# Minibinder design against a Hyphomicrobiales LysR family regulator

The target was a LysR family transcriptional regulator from Hyphomicrobiales.

Target sequence: MIETGKQLSRTIEIDDARAISFMGPELRVYSTPSILSDIEFACRDLLLTMLDEGMDSVGSHVALEHVGAAKLGQRAGVVVAVTEANKRRITFSASVTCGGRAIANASHVRTIVSVADLKARIGQL

Starting binder: GKLMPGFFEFPMNLRDAGGKVIAKRTIKVVLERKEPPTEAEVQAIFKLFDDEFEKHKDAIAKDDAAFKKFAADIKAKVQQ

Modelled complex:
């Protein structure tokens, strides 16, 4: 059963793959796409703690505000929580901090799916 | 009184002297609380982990026994 208010808190190293390279070596900061990816995985992982075997989720919506910078080699803190559960549609809030400074805020929506059913549908593409 | 578990996860890249990732480890802690941890508590826990990891990262990369001790210490401190 999906419980609103359930929360997952995770630290993440801003590693080489997560930091932008396109502005040179002095500006290696946590990229917007990596922030989104980290939020998505945290939301999925939180949801998996509440799902039966054979079930997973797919993302359907994200709204992200990237409001601060964090450097390559720092650790970010990601907090995600279920804010609404409507049948198979689950809404999350997310916040990302680094050393207590705000880095990003987001909302994210995931849809619970049967992996077998999704595999069958994808196989018909 | 229903308890609401709070999940904390601390994935780590463990690195050799040259900075190459030689192992990936994750410490997981579940807090059973009547209320979820506050924002201030979460930030304190993040800082606790970050400080302890910086202090021990080289030792736990080299020695599995050191990692196990580190993980137990983190779990105990988070659950305080």
């Amino acid at each position: 059963m999906i419980e609103t208010g359930k929360q997952l808190s995770r630290t993440i190293e801003i590693d080489d793959a997560r930091a932008i390279s396109f502005m040179g070596p002095e500006l290696r900061v946590y990229s917007t796409p990596s922030i989104l990816s980290d939020i998505e995985f945290a939301c999925r992982d939180l949801l998996l703690t509440m799902l039966d075997e054979g079930m997973d989720s797919v993302g359907s919506h994200v709204a992200l505000e990237h409001v601060g910078a964090a450097k390559l080699g720092q650790r970010a803190g990601v907090v995600v929580a279920v804010t609404e559960a409507n049948k198979r549609r689950i809404t999350f809030s997310a916040s990302v901090t680094c050393g207590g400074r705000a880095i990003a805020n987001a909302s994210h929506v995931r849809t619970i799916v049967s992996v077998a059913d999704l595999k069958a549908r994808i196989g018909q593409l | 009184g229903k308890l609401m578990p709070g999940f904390f996860e601390f994935p780590m890249n463990l690195r050799d002297a040259g900075g190459k990732v030689i192992a990936k480890r994750t410490i997981k802690v579940v807090l059973e609380r009547k209320e979820p941890p506050t924002e201030a508590e979460v930030q304190a826990i993040f800082k606790l982990f970050d400080d302890e990891f910086e202090k021990h990262k080289d030792a736990i990369a080299k020695d599995d026994a050191a990692f196990k001790k580190f993980a137990a210490d983190i779990k105990a401190k988070v659950q305080q």

All structures and binding outcomes here were predicted computationally, not measured.

## The paired strands and the helix beside them

The first variant swapped binder Pro11 to Glu, Thr26 to Val and Phe46 to Met. With these in place, predicted binding stayed about level, and the starting binder remained the working design. In the binder's first strand, Glu11 made a backbone hydrogen bond with target Thr11. In its first helix, Met46 kept the phenylalanine's contacts with target Thr11, Gly77 and Val79 but lost Ser9 and Arg10. Position 26, in the second strand, had no steady target contact either way. Gains and losses may have cancelled.

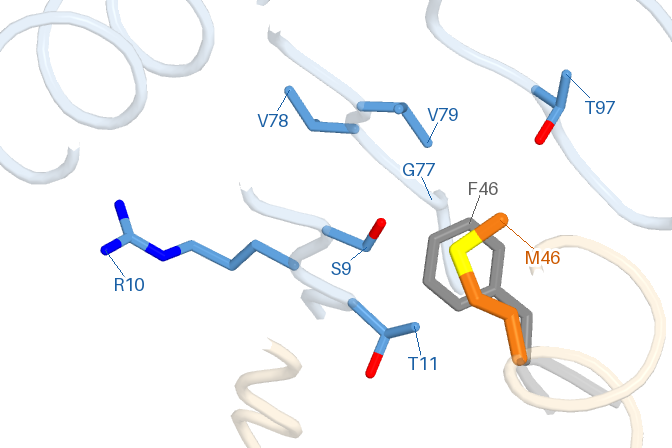
Binder Phe46 to Met, with the old side chain in gray, the new one in orange, and target residues including Ser9, Thr11, Gly77 and Val79 in blue. Each close-up shows one of several predicted models, with close polar atoms joined by dashes; some don't hold up in repeat predictions, and the text doesn't count them.

Next came binder Pro11 to Phe, Arg15 to Leu and Asp50 to Ser. After these swaps, the predicted affinity was lower, and they were dropped. Phe11 paired with the backbone of target Thr11 and lay against Ile12. However, Leu15 lost the salt bridge to target Glu13, and Ser50 reduced the one with target Arg75 to a hydrogen bond. Losing those charge pairs plausibly outweighed the new contacts.

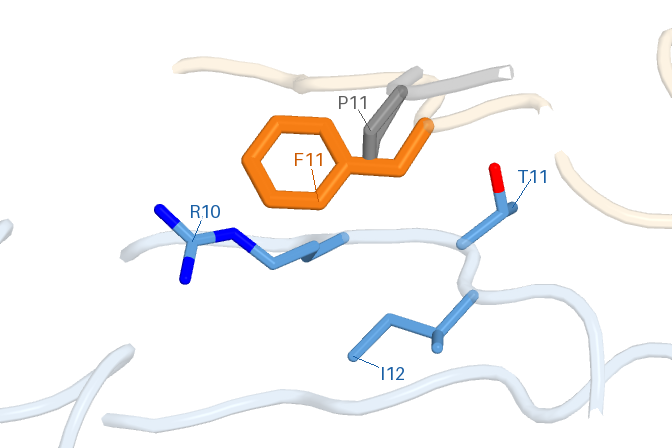
Binder Pro11 to Phe, beside target Arg10, Thr11 and Ile12.

Binder Phe10 to Leu was tried alone. Modelled binding worsened, so Phe10 stayed. The ring had rested against target Thr11, which the smaller leucine only grazed, and binder Pro5 and Pro11 lost their packing on target Lys6 and Arg10, respectively. The aromatic bulk may have helped seat the strand.

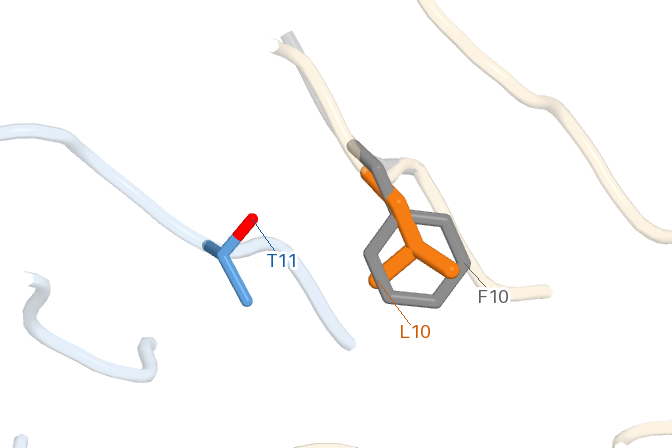
Binder Phe10 to Leu, next to target Thr11.

## The N-terminal end of the pairing

Binder Gly6, early in the first strand, was swapped to His. With His6 in place, predicted binding rose, and this became the working design. Glycine had only brushed target Gln7. Histidine made light contact with target Gly5, Lys6 and Gln7, and binder Pro36, in a loop, settled against that same Gln7. These contacts were modest, so some of the benefit may have come from replacing a flexible glycine with a residue better suited to a strand.

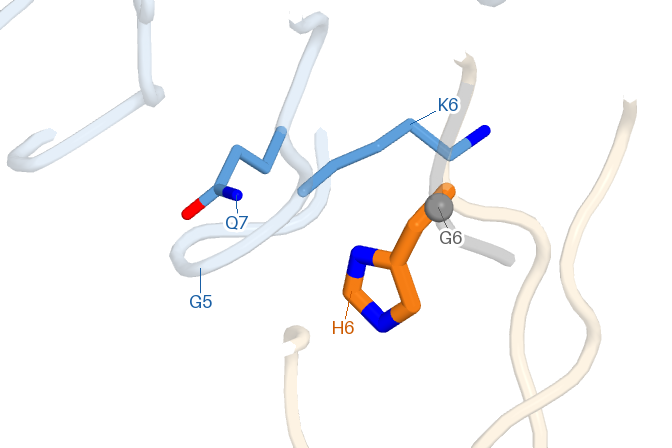
Binder Gly6 to His, alongside target Gly5, Lys6 and Gln7.

After binder Lys2 to Glu, in the N-terminal loop, the computed affinity was about the same, and the swap was not kept. Reversing the charge removed a salt bridge with target Glu3 and left no steady contact. A charge pair between two chain ends, probably mobile and exposed to water, seemed to be worth little.

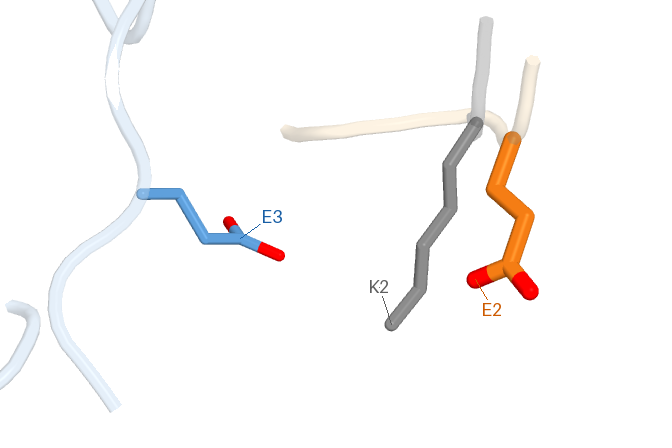
Binder Lys2 to Glu, near target Glu3.

Predicted binding with binder His6 to Phe held, and the working design kept His6. Phenylalanine traded the histidine's light contacts for firmer packing against target Gln7, while binder Pro36 lost its contact there. The tie suggested that the particular chemistry of histidine was not essential.

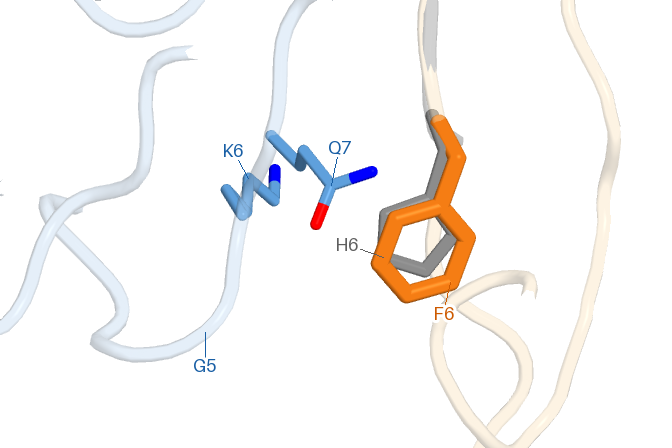
Binder His6 to Phe, with target Gly5, Lys6 and Gln7.

## Around target Thr11 and Arg75

With binder Pro11 swapped to Asn, modelled binding stayed level, so Pro11 remained. Proline had lain against target Arg10 and Thr11 and hydrogen bonded through its backbone to target Arg75. Asparagine, which has the backbone NH that proline lacks, exchanged these for hydrogen bonds with target Thr11, apparently an even trade.

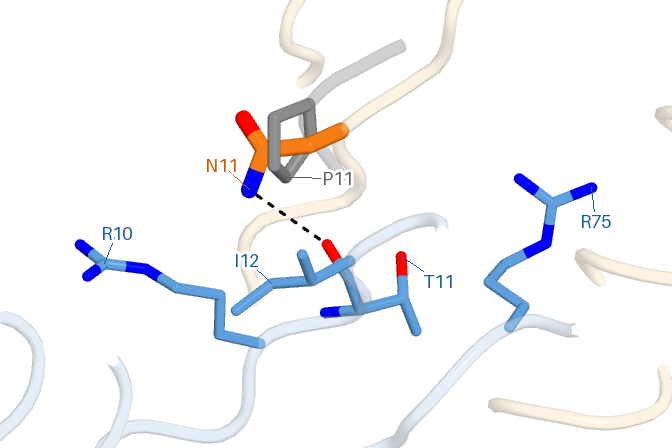
Binder Pro11 to Asn, among target Arg10, Thr11, Ile12 and Arg75.

After binder Met12 to Asp, the predicted affinity was far lower, and the variant was discarded. Methionine had only skimmed target Arg75, and aspartate made no steady contact despite its complementary charge. Next door, binder Asn13 lost its hydrogen bond and packing with target Glu13, although new contacts appeared elsewhere. The contacts did not explain so large a drop. Aspartate favors strands poorly, and methionine may have supported the binder's own fold.

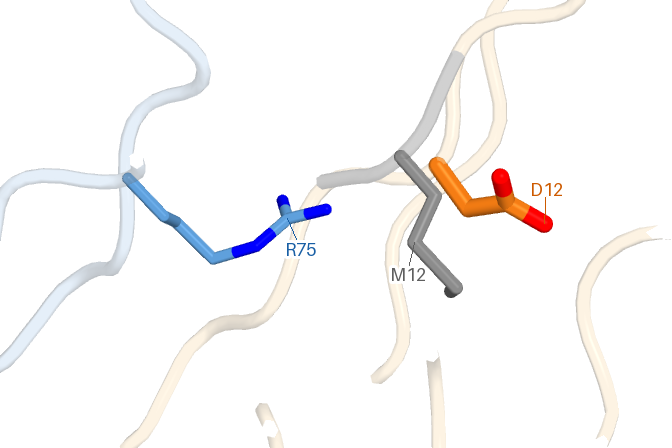
Binder Met12 to Asp, near target Arg75.

## The rim: target Thr97, Glu3 and Glu13

Expected binding with binder Gln43 to Asp, in the first helix, held steady, and the working design was unchanged. Glutamine had hydrogen bonded to target Thr97 and leaned against it, whereas the shorter aspartate scarcely reached Thr97 or Gly100. That contact appeared dispensable.

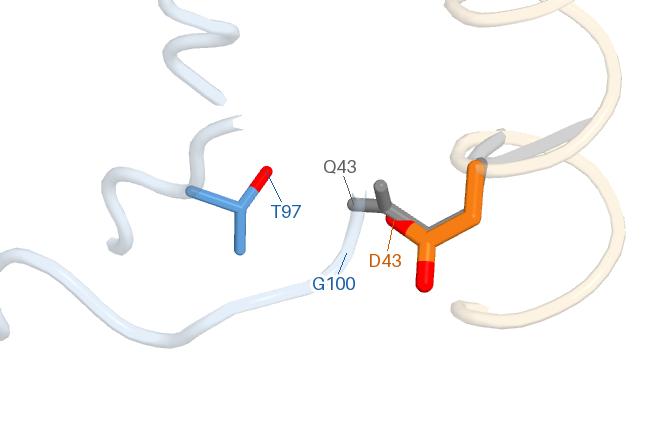
Binder Gln43 to Asp, facing target Thr97 and Gly100.

With binder Lys2 swapped to Asn, predicted binding stayed about level, and Lys2 was retained. The neutral side chain gave up the salt bridge to target Glu3 and found no other steady partner. As with glutamate here, the loss carried no clear cost.

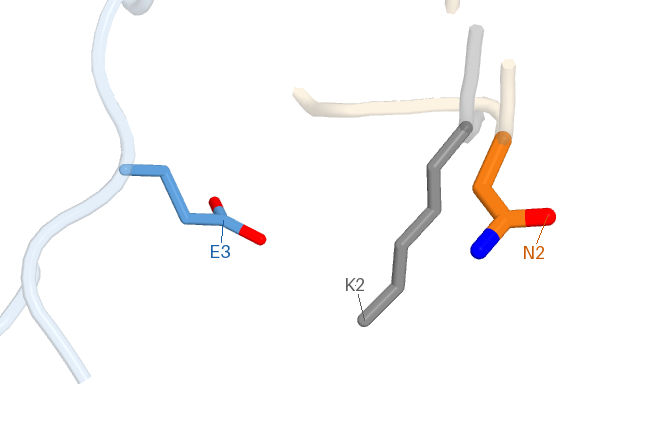
Binder Lys2 to Asn, near target Glu3.

One variant combined binder Asn13 to Leu, Arg15 to Lys and Phe49 to Arg. After these swaps, the computed affinity was much lower, and none was kept. Asn13 and Arg15 had both held target Glu13, but their replacements made no steady contact. Position 49, in the first helix, went from lying against target Arg75 to forming its own salt bridge with Glu13, and the binder sat in a different pose. Rearranging the partners of Glu13 may have displaced it, though no single swap could be blamed.

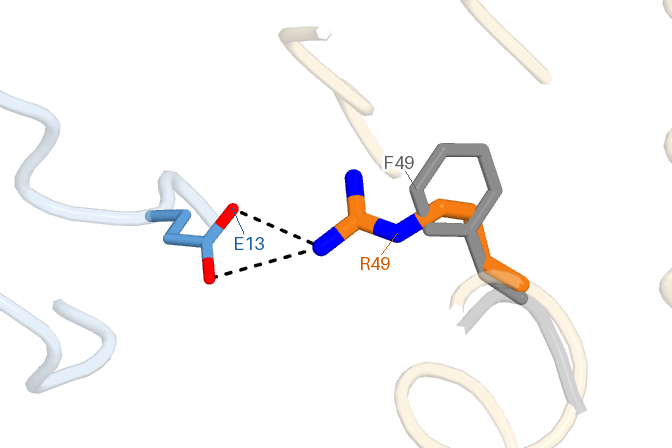
Binder Phe49 to Arg and target Glu13, with the old binder laid onto the new pose.

Modelled binding with binder Gln43 to Asn was essentially unchanged, so Gln43 stayed. Asparagine has the same amide on a shorter arm, and it lost the hydrogen bond to target Thr97, keeping only a glancing contact. This agreed with the aspartate result.

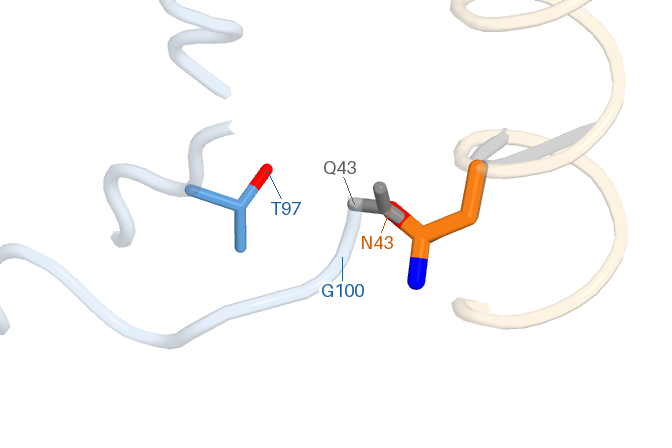
Binder Gln43 to Asn, facing target Thr97 and Gly100.

## Around target Ser9 and Val79

The next variant swapped binder Phe7 to Trp, Phe8 to Leu and Pro37 to Met. With these in place, predicted binding fell sharply, and they were dropped. Trp7 kept the packing against target Lys6, Leu8, Leu46 and Thr49, along with the backbone pairing to Gln7 and Ser9. Leu8 hardly reached target Ser9, where the ring had rested. Position 37 brushed target Gln7 before and after, but binder Pro36 lost its packing there. These small changes left the size of the fall unexplained; crowding by tryptophan, loss of the Phe8 ring and a looser loop were all possible causes.

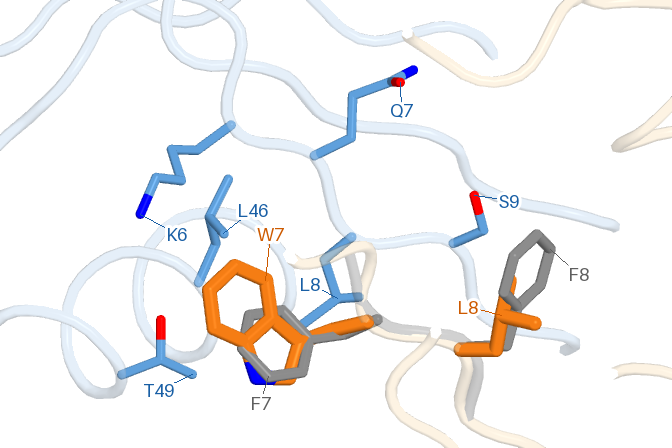
Binder Phe7 to Trp and Phe8 to Leu, with target Lys6 through Ser9, Leu46 and Thr49.

Binder Pro5 to Lys, Val42 to Thr and Asp64 to Glu came together. After these swaps, the predicted affinity was higher, and all three joined His6 in the working design. Their own contacts did not account for it: Lys5 touched target Lys6 less than proline had, Thr42 only grazed target Ser9 and Val79, and position 64, in the second helix, still had no steady target contact.

Elsewhere, binder His6 settled against target Lys6, while binder Phe53 packed against target Arg75 and binder Glu54 formed a salt bridge with it. Binder Pro11 lost its hydrogen bond to that arginine, and binder Phe46 its contact with target Arg10. A subtle reseating of strand and helix was a plausible cause, but no swap was isolated.

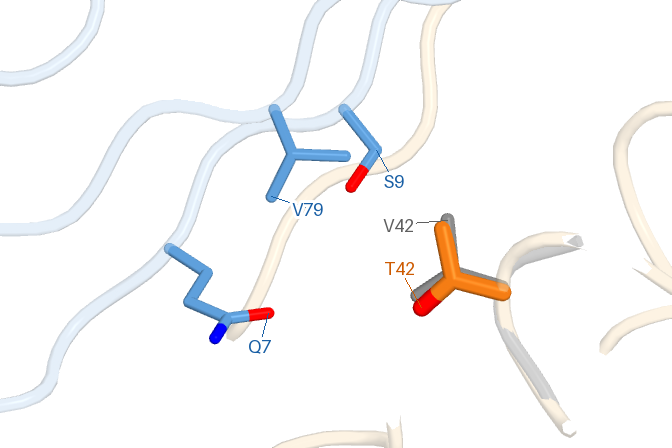
Binder Val42 to Thr, near target Gln7, Ser9 and Val79.

Another variant swapped binder Phe8 to Tyr, Asn13 to Glu and Phe46 to Ile. Computed binding with this set worsened greatly, and it was not kept. Tyr8 still rested on target Ser9. The new glutamate lost the hydrogen bond to target Glu13 and put a negative charge close to both that residue and target Asp15. Ile46 kept target Gly77 but lost Ser9, Thr11 and Val79. Charge repulsion and poorer coverage of the sheet could each have contributed.

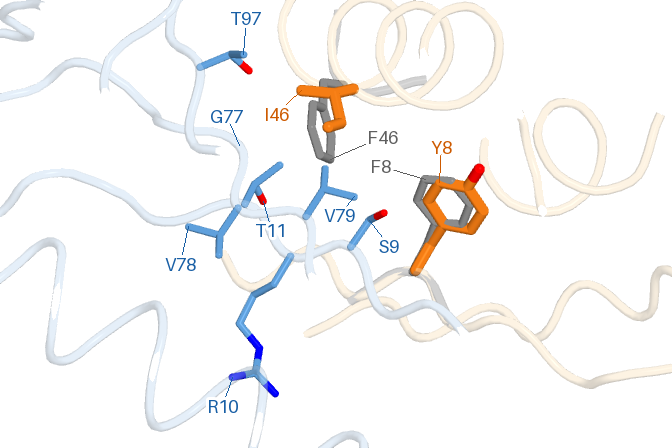
Binder Phe46 to Ile and Phe8 to Tyr, with target residues including Ser9, Thr11, Gly77 and Val79.

Binder Glu9 to Ser, Asn13 to His and Pro36 to Ser followed. With these in place, predicted binding fell, and the working design stood. Ser9 of the binder kept the backbone pairing but lost the salt bridge to target Arg10, along with an unfavorable approach to target Asp45. His13 preserved the hydrogen bond to target Glu13, and Ser36 exchanged packing on target Gln7 for a hydrogen bond to the backbone of Gly5. The missing salt bridge may have mattered, as may the packing lost by binder Phe7, Pro11 and Phe53.

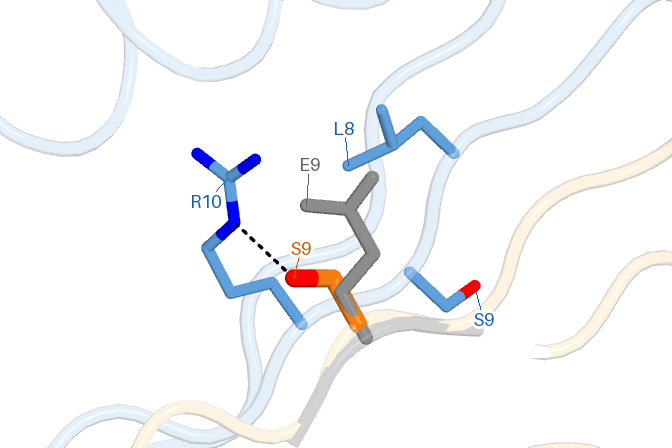
Binder Glu9 to Ser, opposite target Leu8, Ser9 and Arg10.

After binder His6 to Phe, Arg15 to Leu and Phe46 to Tyr, the modelled affinity was far lower, and the variant was set aside. Phe6 lay against target Gln7 but lost the histidine's hydrogen bond to that residue's backbone and its packing on Lys6. Leu15 gave up the salt bridge to target Glu13. Tyr46 hydrogen bonded to the backbone of target Val78 but no longer covered Val79. Because Phe6 alone had been neutral in an earlier working design, suspicion fell more on the other two swaps.

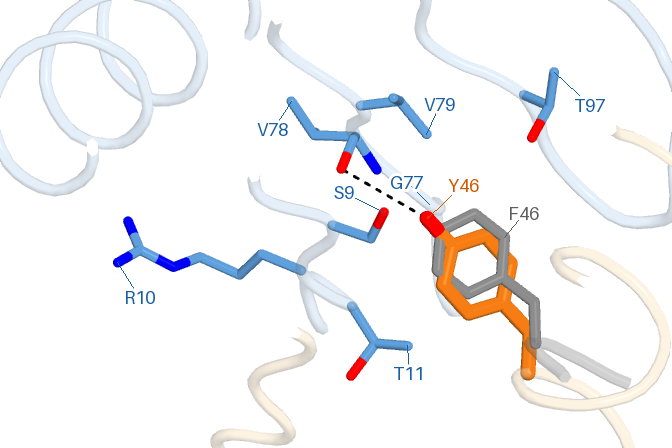
Binder Phe46 to Tyr, with target residues including Ser9, Thr11, Gly77, Val78 and Val79.

## Target Glu3 to Lys6

Predicted binding with binder Met4 to Arg worsened, so Met4 stayed. Methionine, at the start of the first strand, had lain against target Glu3 and Lys6. Arginine gained a salt bridge with Glu3 and a hydrogen bond to the backbone of target Thr4, but it lost its packing on target Lys6, as did binder His6 and Phe7. Packing around that lysine, perhaps disturbed by the added positive charge, seemed worth more than the new polar contacts.

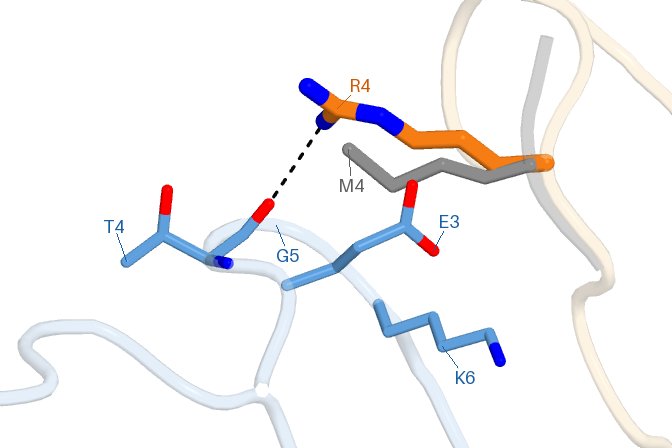
Binder Met4 to Arg, beside target Glu3, Thr4, Gly5 and Lys6.

## The interface as a whole

The best design carried Pro5 to Lys, Gly6 to His, Val42 to Thr and Asp64 to Glu. It was predicted to bind far better than the starting binder, and its interface was modelled with confidence.

Final binder: GKLMKHFFEFPMNLRDAGGKVIAKRTIKVVLERKEPPTEAETQAIFKLFDDEFEKHKDAIAKDEAAFKKFAADIKAKVQQ

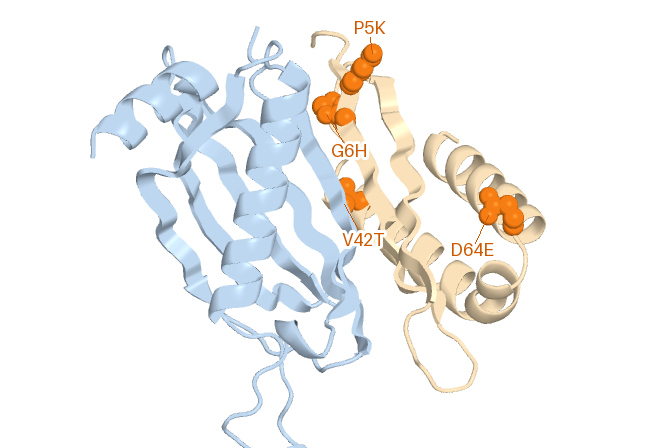
The final complex, with the target in pale blue, the binder in pale orange, and the side chains that differ from the start as orange spheres.

The predictions favored a binder strand paired with target Gln7, Ser9 and Thr11 through the backbone of binder positions 7 and 9. Aromatic side chains lined this pairing: binder Phe7 reached target Leu8, Leu46 and Thr49, Phe8 and Phe10 covered target Ser9 and Thr11, and Phe46 lay across the target's sheet at Gly77 and Val79. Of these, only Phe10 was tested alone. Near target Lys6, the predictions preferred methionine to arginine at binder position 4, and a ring to glycine at position 6.

The favored polar residues complemented the target's charges: binder Glu9 against target Arg10, binder Asn13 and Arg15 against target Glu13, and binder Asp50 and Glu54, with Phe53 alongside, against target Arg75. Support for these came from combined swaps. Binder positions 2 and 43 tolerated the polar replacements tried, and position 11 accepted asparagine.

The predictions argued against leucine at binder position 10 and, strongly, aspartate at 12. With less certainty about the individual swaps, they also disfavored an acid at 13, the loss of Arg15, and isoleucine or tyrosine at 46.